Biochemist: The target is acylphosphatase: MPNSTPQSQLIRAHVFVTGRVQGVGFRYSTVDTASQLGLTGWVRNLPDGRVEAVFEGVRDIVEDMVRWCHAGPPAAVVQDVAVEYEEPEGLRGFEVKRLVK

The starting design is an 86-residue minibinder: SLVEEILRAIRAGDEAEVRELLERLKNVESVSVEEVNAIVDLLKKLVHAGDPRAVQNGVEALKIIKNRLEGTPIGRLVEEYYELFN

Where do they meet?

Structural biologist: The structures and binding outcomes here are all computed predictions, not measurements. The site covers the target's Q22 to G25 loop, the following helix with R27 and Y28, and loops around A75 and R98. The binder faces it with helices 3, 4 and 5 and its terminal N86.

Biochemist: The first step mutates the binder with E79->D and F85->A. What happens?

Structural biologist: Both are in helix 5. E79 has no stable target contact, while F85 rests against target Y28 and shares a backbone hydrogen bond with target G25. Predicted binding is greatly reduced, and the binder cannot be placed reliably. Losing the aromatic ring is a plausible cause, but this pair cannot establish that.

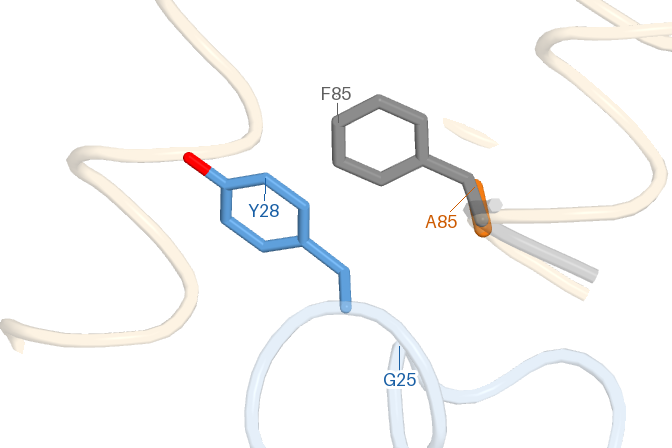
F85->A near target G25 and Y28, with the old side chain gray, the new one orange and target residues blue. In every panel, a dashed line is a polar contact in that particular model; only those that persist from model to model count as bonds in the text.

Biochemist: And E79->D alone?

Structural biologist: Shortening that unengaged glutamate has a positive predicted effect, and this becomes the working design. D79 forms a salt bridge with target R98, as binder E83 now does too. The shorter acid may hold its charge better placed for the arginine. This also implicates F85->A in the previous loss.

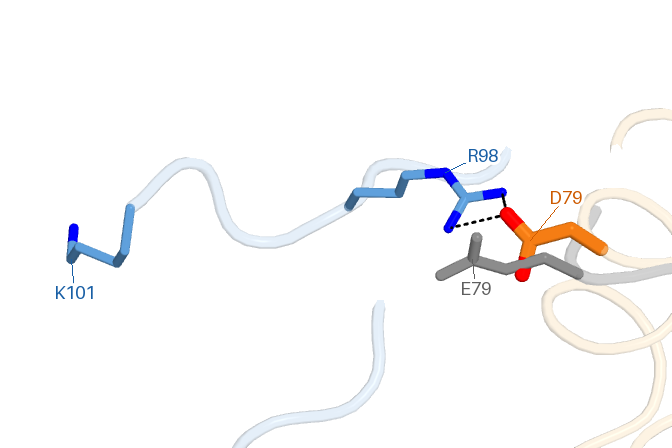
E79->D with target R98 and K101.

Biochemist: What about A49->S with N86->G?

Structural biologist: A49 in helix 3 has no lasting contact, and N86 bonds backbone to backbone with target G23. The variant is far less likely to bind, by the model. S49 grazes target P74 and G86 keeps the bond. Binder H48 gains contacts with target S29 and D32, but binder E80 loses its salt bridge to target R98. Glycine may loosen the terminus, though neither mutation is isolated.

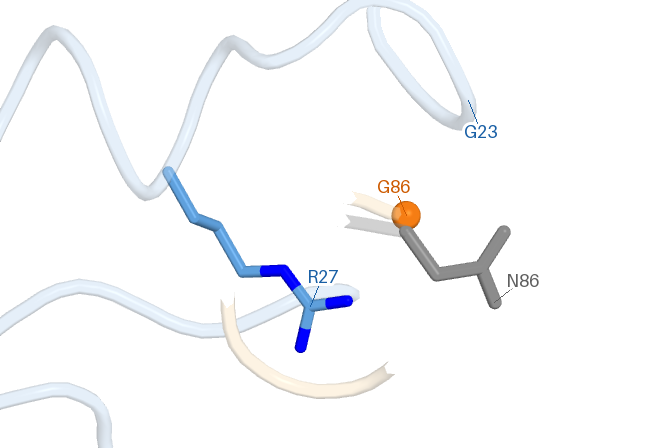
N86->G with target G23 and R27.

Biochemist: And A16->E with K26->E?

Structural biologist: Neither helix 2 residue engages the target. Predicted binding is essentially unchanged, so the working design stays. The glutamates make no stable contact either, and their charge is probably too distant to matter.

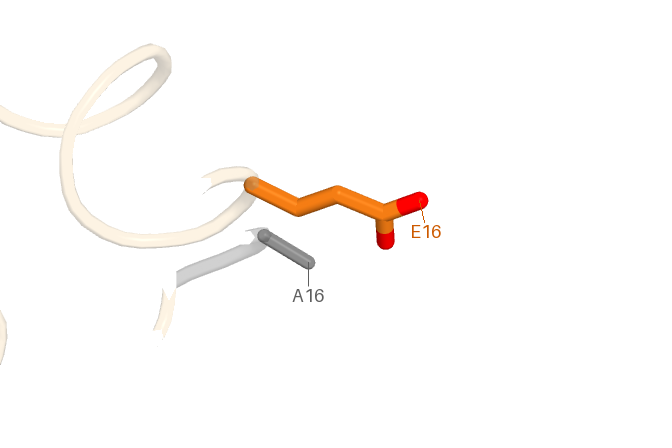
A16->E, with no target residue close enough to draw.

Biochemist: How do Y82->W and L84->V fare?

Structural biologist: In helix 5, Y82 brushes target R27, while L84 lies against target Y28 and hydrogen-bonds to its backbone. The predicted effect is strongly negative. W82 has no steady contact, and V84 keeps both interactions. Valine is shorter and less suited to a helix, which might impair the fit, but the tryptophan could also be responsible.

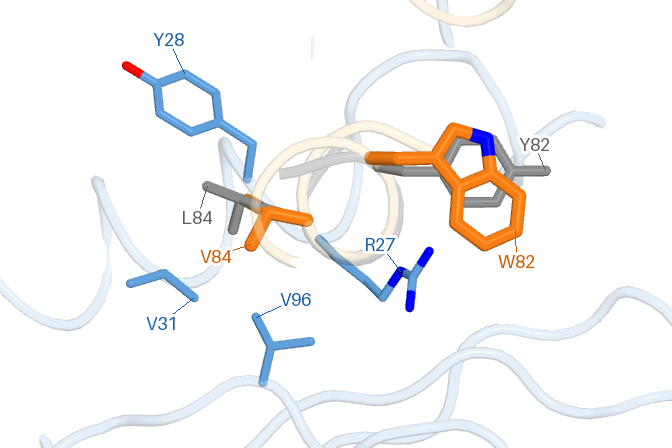
L84->V and Y82->W with target R27, Y28, V31 and V96.

Biochemist: What comes of V47->Y with E80->D?

Structural biologist: V47 in helix 3 sits against target G25 and Y28, and E80 in helix 5 pairs with target R98. Predicted binding falls sharply, and no reliable binding arrangement emerges. Tyrosine may be too large for the valine's space, although the shortened acid may contribute.

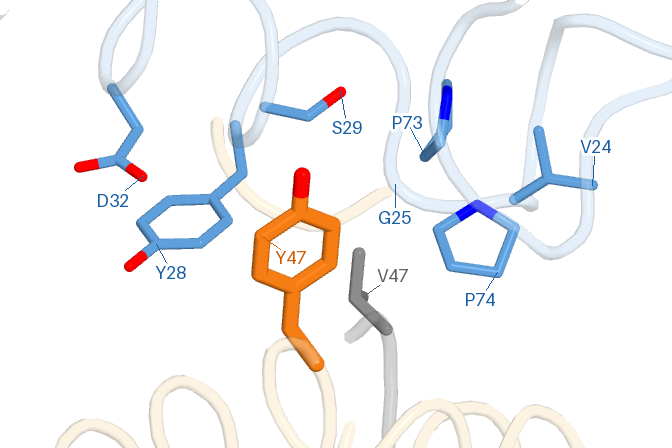
V47->Y with nearby target residues, including G25 and Y28.

Biochemist: And G50->L with F85->Y?

Structural biologist: G50, in a loop, lightly touches target P74 and A75, and F85 leans on target Y28. By the model, binding is much less likely, with the binder's placement uncertain. Leucine could strain or crowd the loop, or the added hydroxyl could sit poorly against the target.

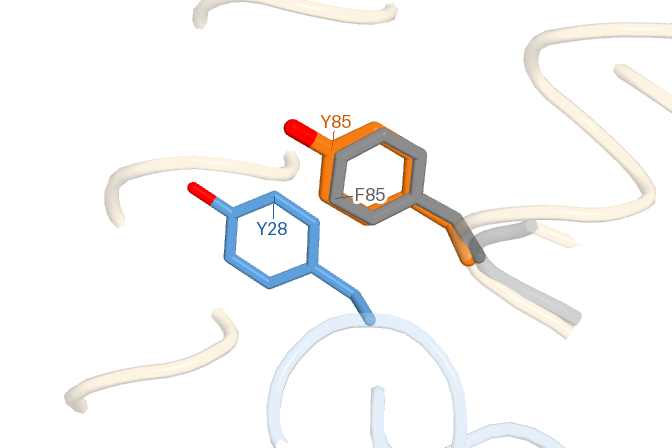
F85->Y with target Y28.

Biochemist: What about V47->H and E83->W?

Structural biologist: V47 meets target G25 and Y28. E83, in helix 5, forms salt bridges with target R27 and R98, plus a backbone hydrogen bond to that R27. The predicted effect is large and negative, leaving no dependable pose to inspect. Histidine puts polar bulk in a small hydrophobic residue's place, and tryptophan removes the charge facing the arginines. Either could suffice.

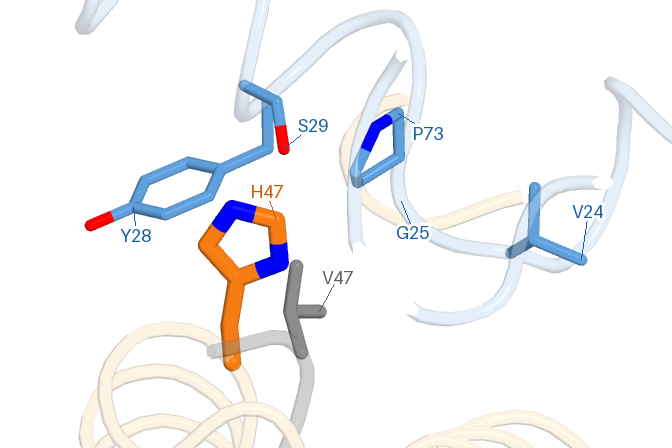
V47->H with target V24, G25, Y28, S29 and P73.

Biochemist: And V36->I with V78->A?

Structural biologist: These valines, in helices 3 and 5, have no steady target contact. Predicted binding is improved, and both mutations join the working design. Neither new residue engages the target, so contacts don't explain the gain. The binder's own helices may settle differently.

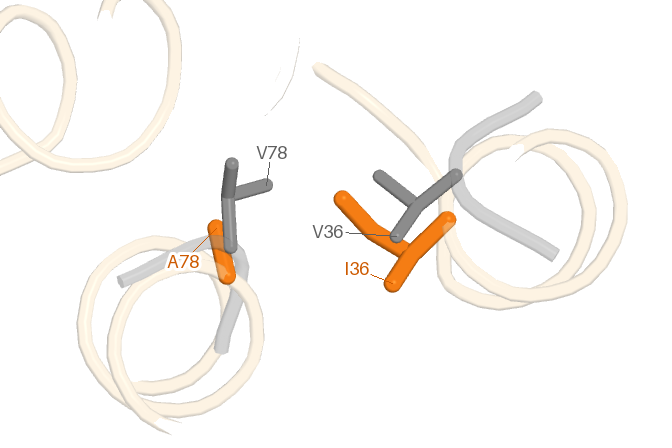
V36->I and V78->A, with no target residue close enough to draw.

Biochemist: What does the binder's P73->E do?

Structural biologist: That helix 5 proline makes no lasting target contact. Predicted binding stays about level, so the working design keeps it. The glutamate finds no target partner either, which probably explains the indifference.

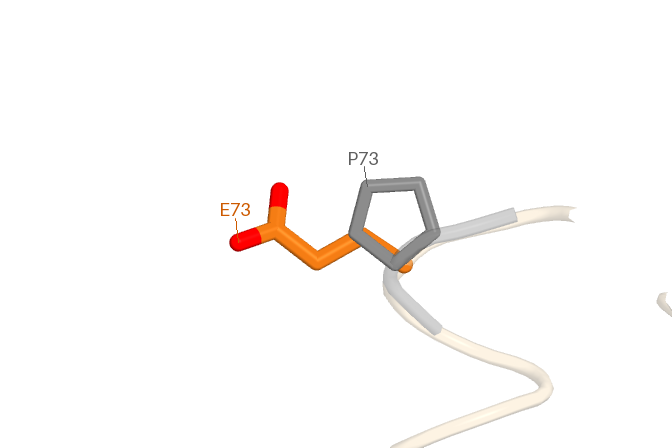
Binder P73->E, with no target residue near enough to show.

Biochemist: And F85->L?

Structural biologist: F85 lies against target Y28. With leucine, the design is far less likely to bind, by the model. L85 still reaches that tyrosine, so hydrophobic contact alone seems insufficient. Together with the alanine and tyrosine variants, this suggests a preference for a flat, wholly nonpolar ring.

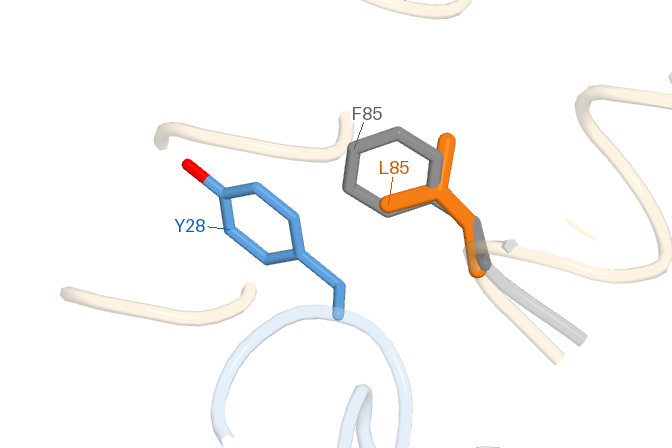
F85->L with target Y28.

Biochemist: How about D79->E with N86->G?

Structural biologist: D79 has a salt bridge and a backbone hydrogen bond to target R98, and N86 bonds to the backbone of target G23. Predicted binding is greatly reduced. E79 keeps its salt bridge, but binder E83 loses its own to that arginine. G86 retains its bond and adds backbone hydrogen bonds to target R27 and N45. A disturbed charge network or a floppier terminus may outweigh those additions.

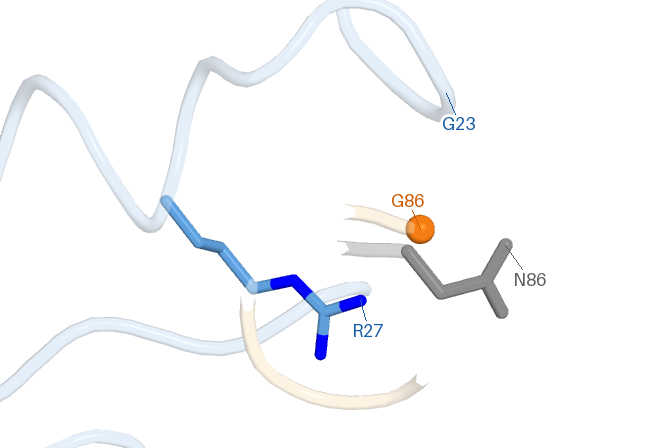
N86->G beside target G23 and R27.

Biochemist: And L84->F?

Structural biologist: L84 meets target Y28 through both packing and a backbone hydrogen bond. The mutation has a strongly negative predicted effect. F84 keeps both and also reaches target V31 and V96, so lost contacts are no explanation. Considering the valine variant too, leucine's particular shape may matter more than reach.

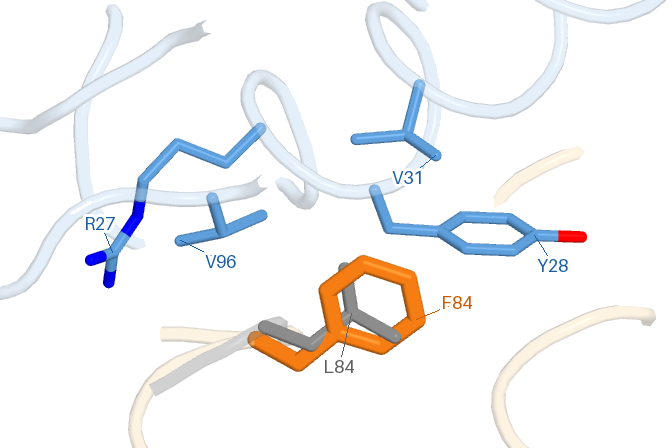
L84->F with target R27, Y28, V31 and V96.

Biochemist: What happens with Y82->Q and N86->H?

Structural biologist: Y82 skims target R27, and N86 holds the backbone of target G23. Predicted binding is reduced. Q82 just reaches target R98, while H86 trades the original bond for a backbone hydrogen bond to target R27. The terminus may be less well anchored, though the two effects cannot be separated.

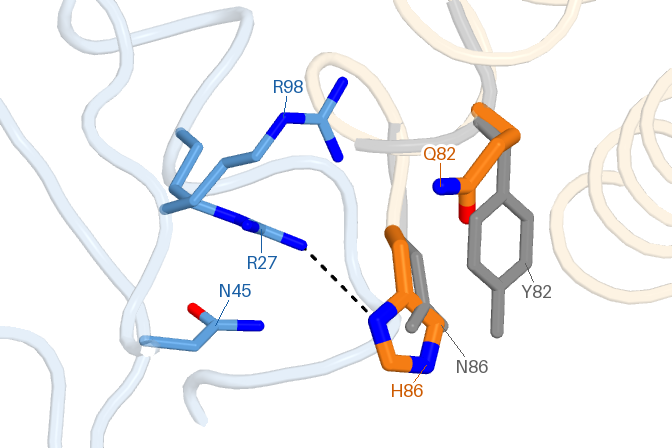
N86->H and Y82->Q with target R27, N45 and R98.

Biochemist: And E83->F?

Structural biologist: E83 pairs with target R27 and R98. Replacing it makes binding much less likely, by the model. F83 keeps the backbone hydrogen bond and lies against target R27, V96, K97 and R98, but the salt bridges are gone. Nonpolar contact apparently cannot replace charge here, consistent with the tryptophan variant.

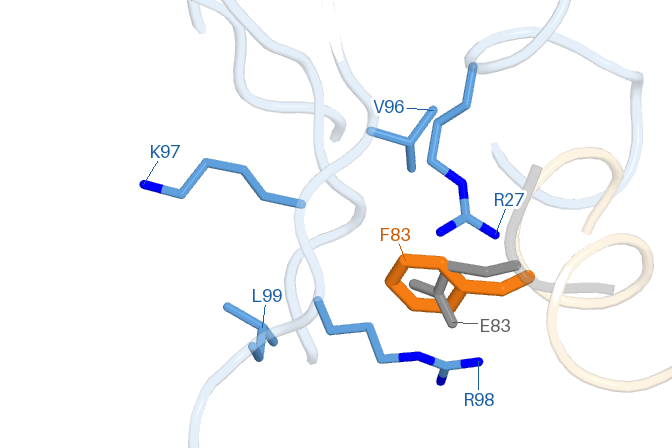
E83->F with target R27, V96, K97, R98 and L99.

Biochemist: What about P52->A with P73->E?

Structural biologist: P52 in helix 4 rests on target A75, and binder P73 has no stable contact. The predicted effect is positive, and the working design takes both. A52 lightly touches target G23, V24 and A75, while E73 remains unengaged. Since P73->E alone changes little, P52->A probably drives the gain, perhaps by letting helix 4 settle against the target loop.

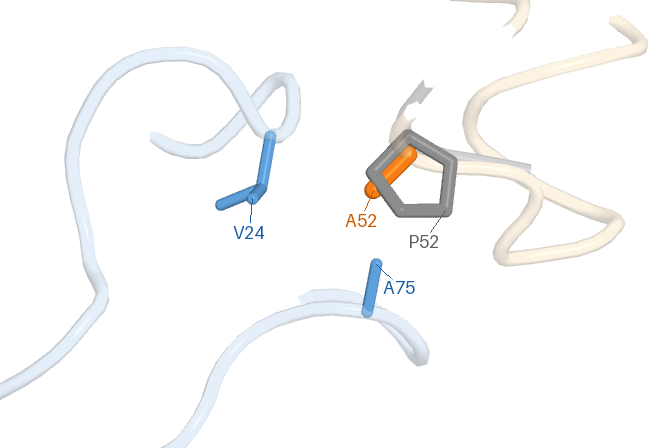
P52->A with target V24 and A75.

Biochemist: And V55->T with D79->E?

Structural biologist: V55 in helix 4 grazes target G23 and G25, and D79 pairs with target R98. This step reduces predicted binding. T55 has no steady contact. E79 keeps the salt bridge, but binder E83 again loses its hold on that arginine. This fits the earlier preference for aspartate, though the polar threonine may also cost something.

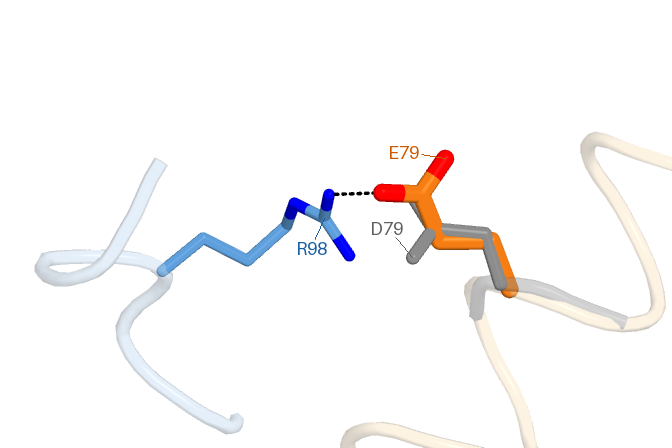
D79->E with target R98.

Biochemist: Which design comes out best overall?

Structural biologist: The one carrying V36->I, P52->A, P73->E, V78->A and E79->D. By the model, it is far more likely to bind than the start, and its interface is predicted with confidence. Its sequence is: SLVEEILRAIRAGDEAEVRELLERLKNVESVSVEEINAIVDLLKKLVHAGDARAVQNGVEALKIIKNRLEGTEIGRLADEYYELFN

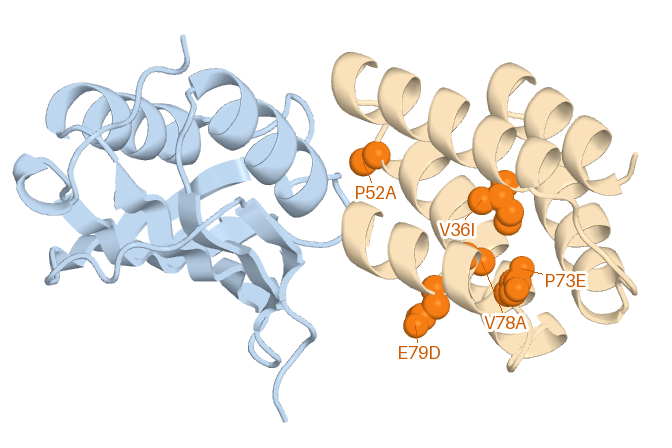
The final complex, with the target pale blue, the binder pale orange and side chains that differ from the start as orange spheres.

Biochemist: So what does this target want from a binder?

Structural biologist: The predictions favor close packing around target Y28, supplied by binder K44, V47, L84 and F85. Leucine at 84 and phenylalanine at 85 have the clearest support. A small hydrophobic residue at 47 is suggested only by paired mutations, and K44 is untested.

They also favor acids facing target R27 and R98: glutamate at binder position 83 and the shorter aspartate at 79. Asparagine at 86, with its backbone bonded to target G23, looks worth keeping, as do alanine at 52 and the binder's I36 and A78 pair.

The predicted changes to avoid are removing the charge at 83, resizing 84 and altering the ring at 85. Less certainly, since they come only in pairs, the same goes for bulk at 47 and glycine at 86.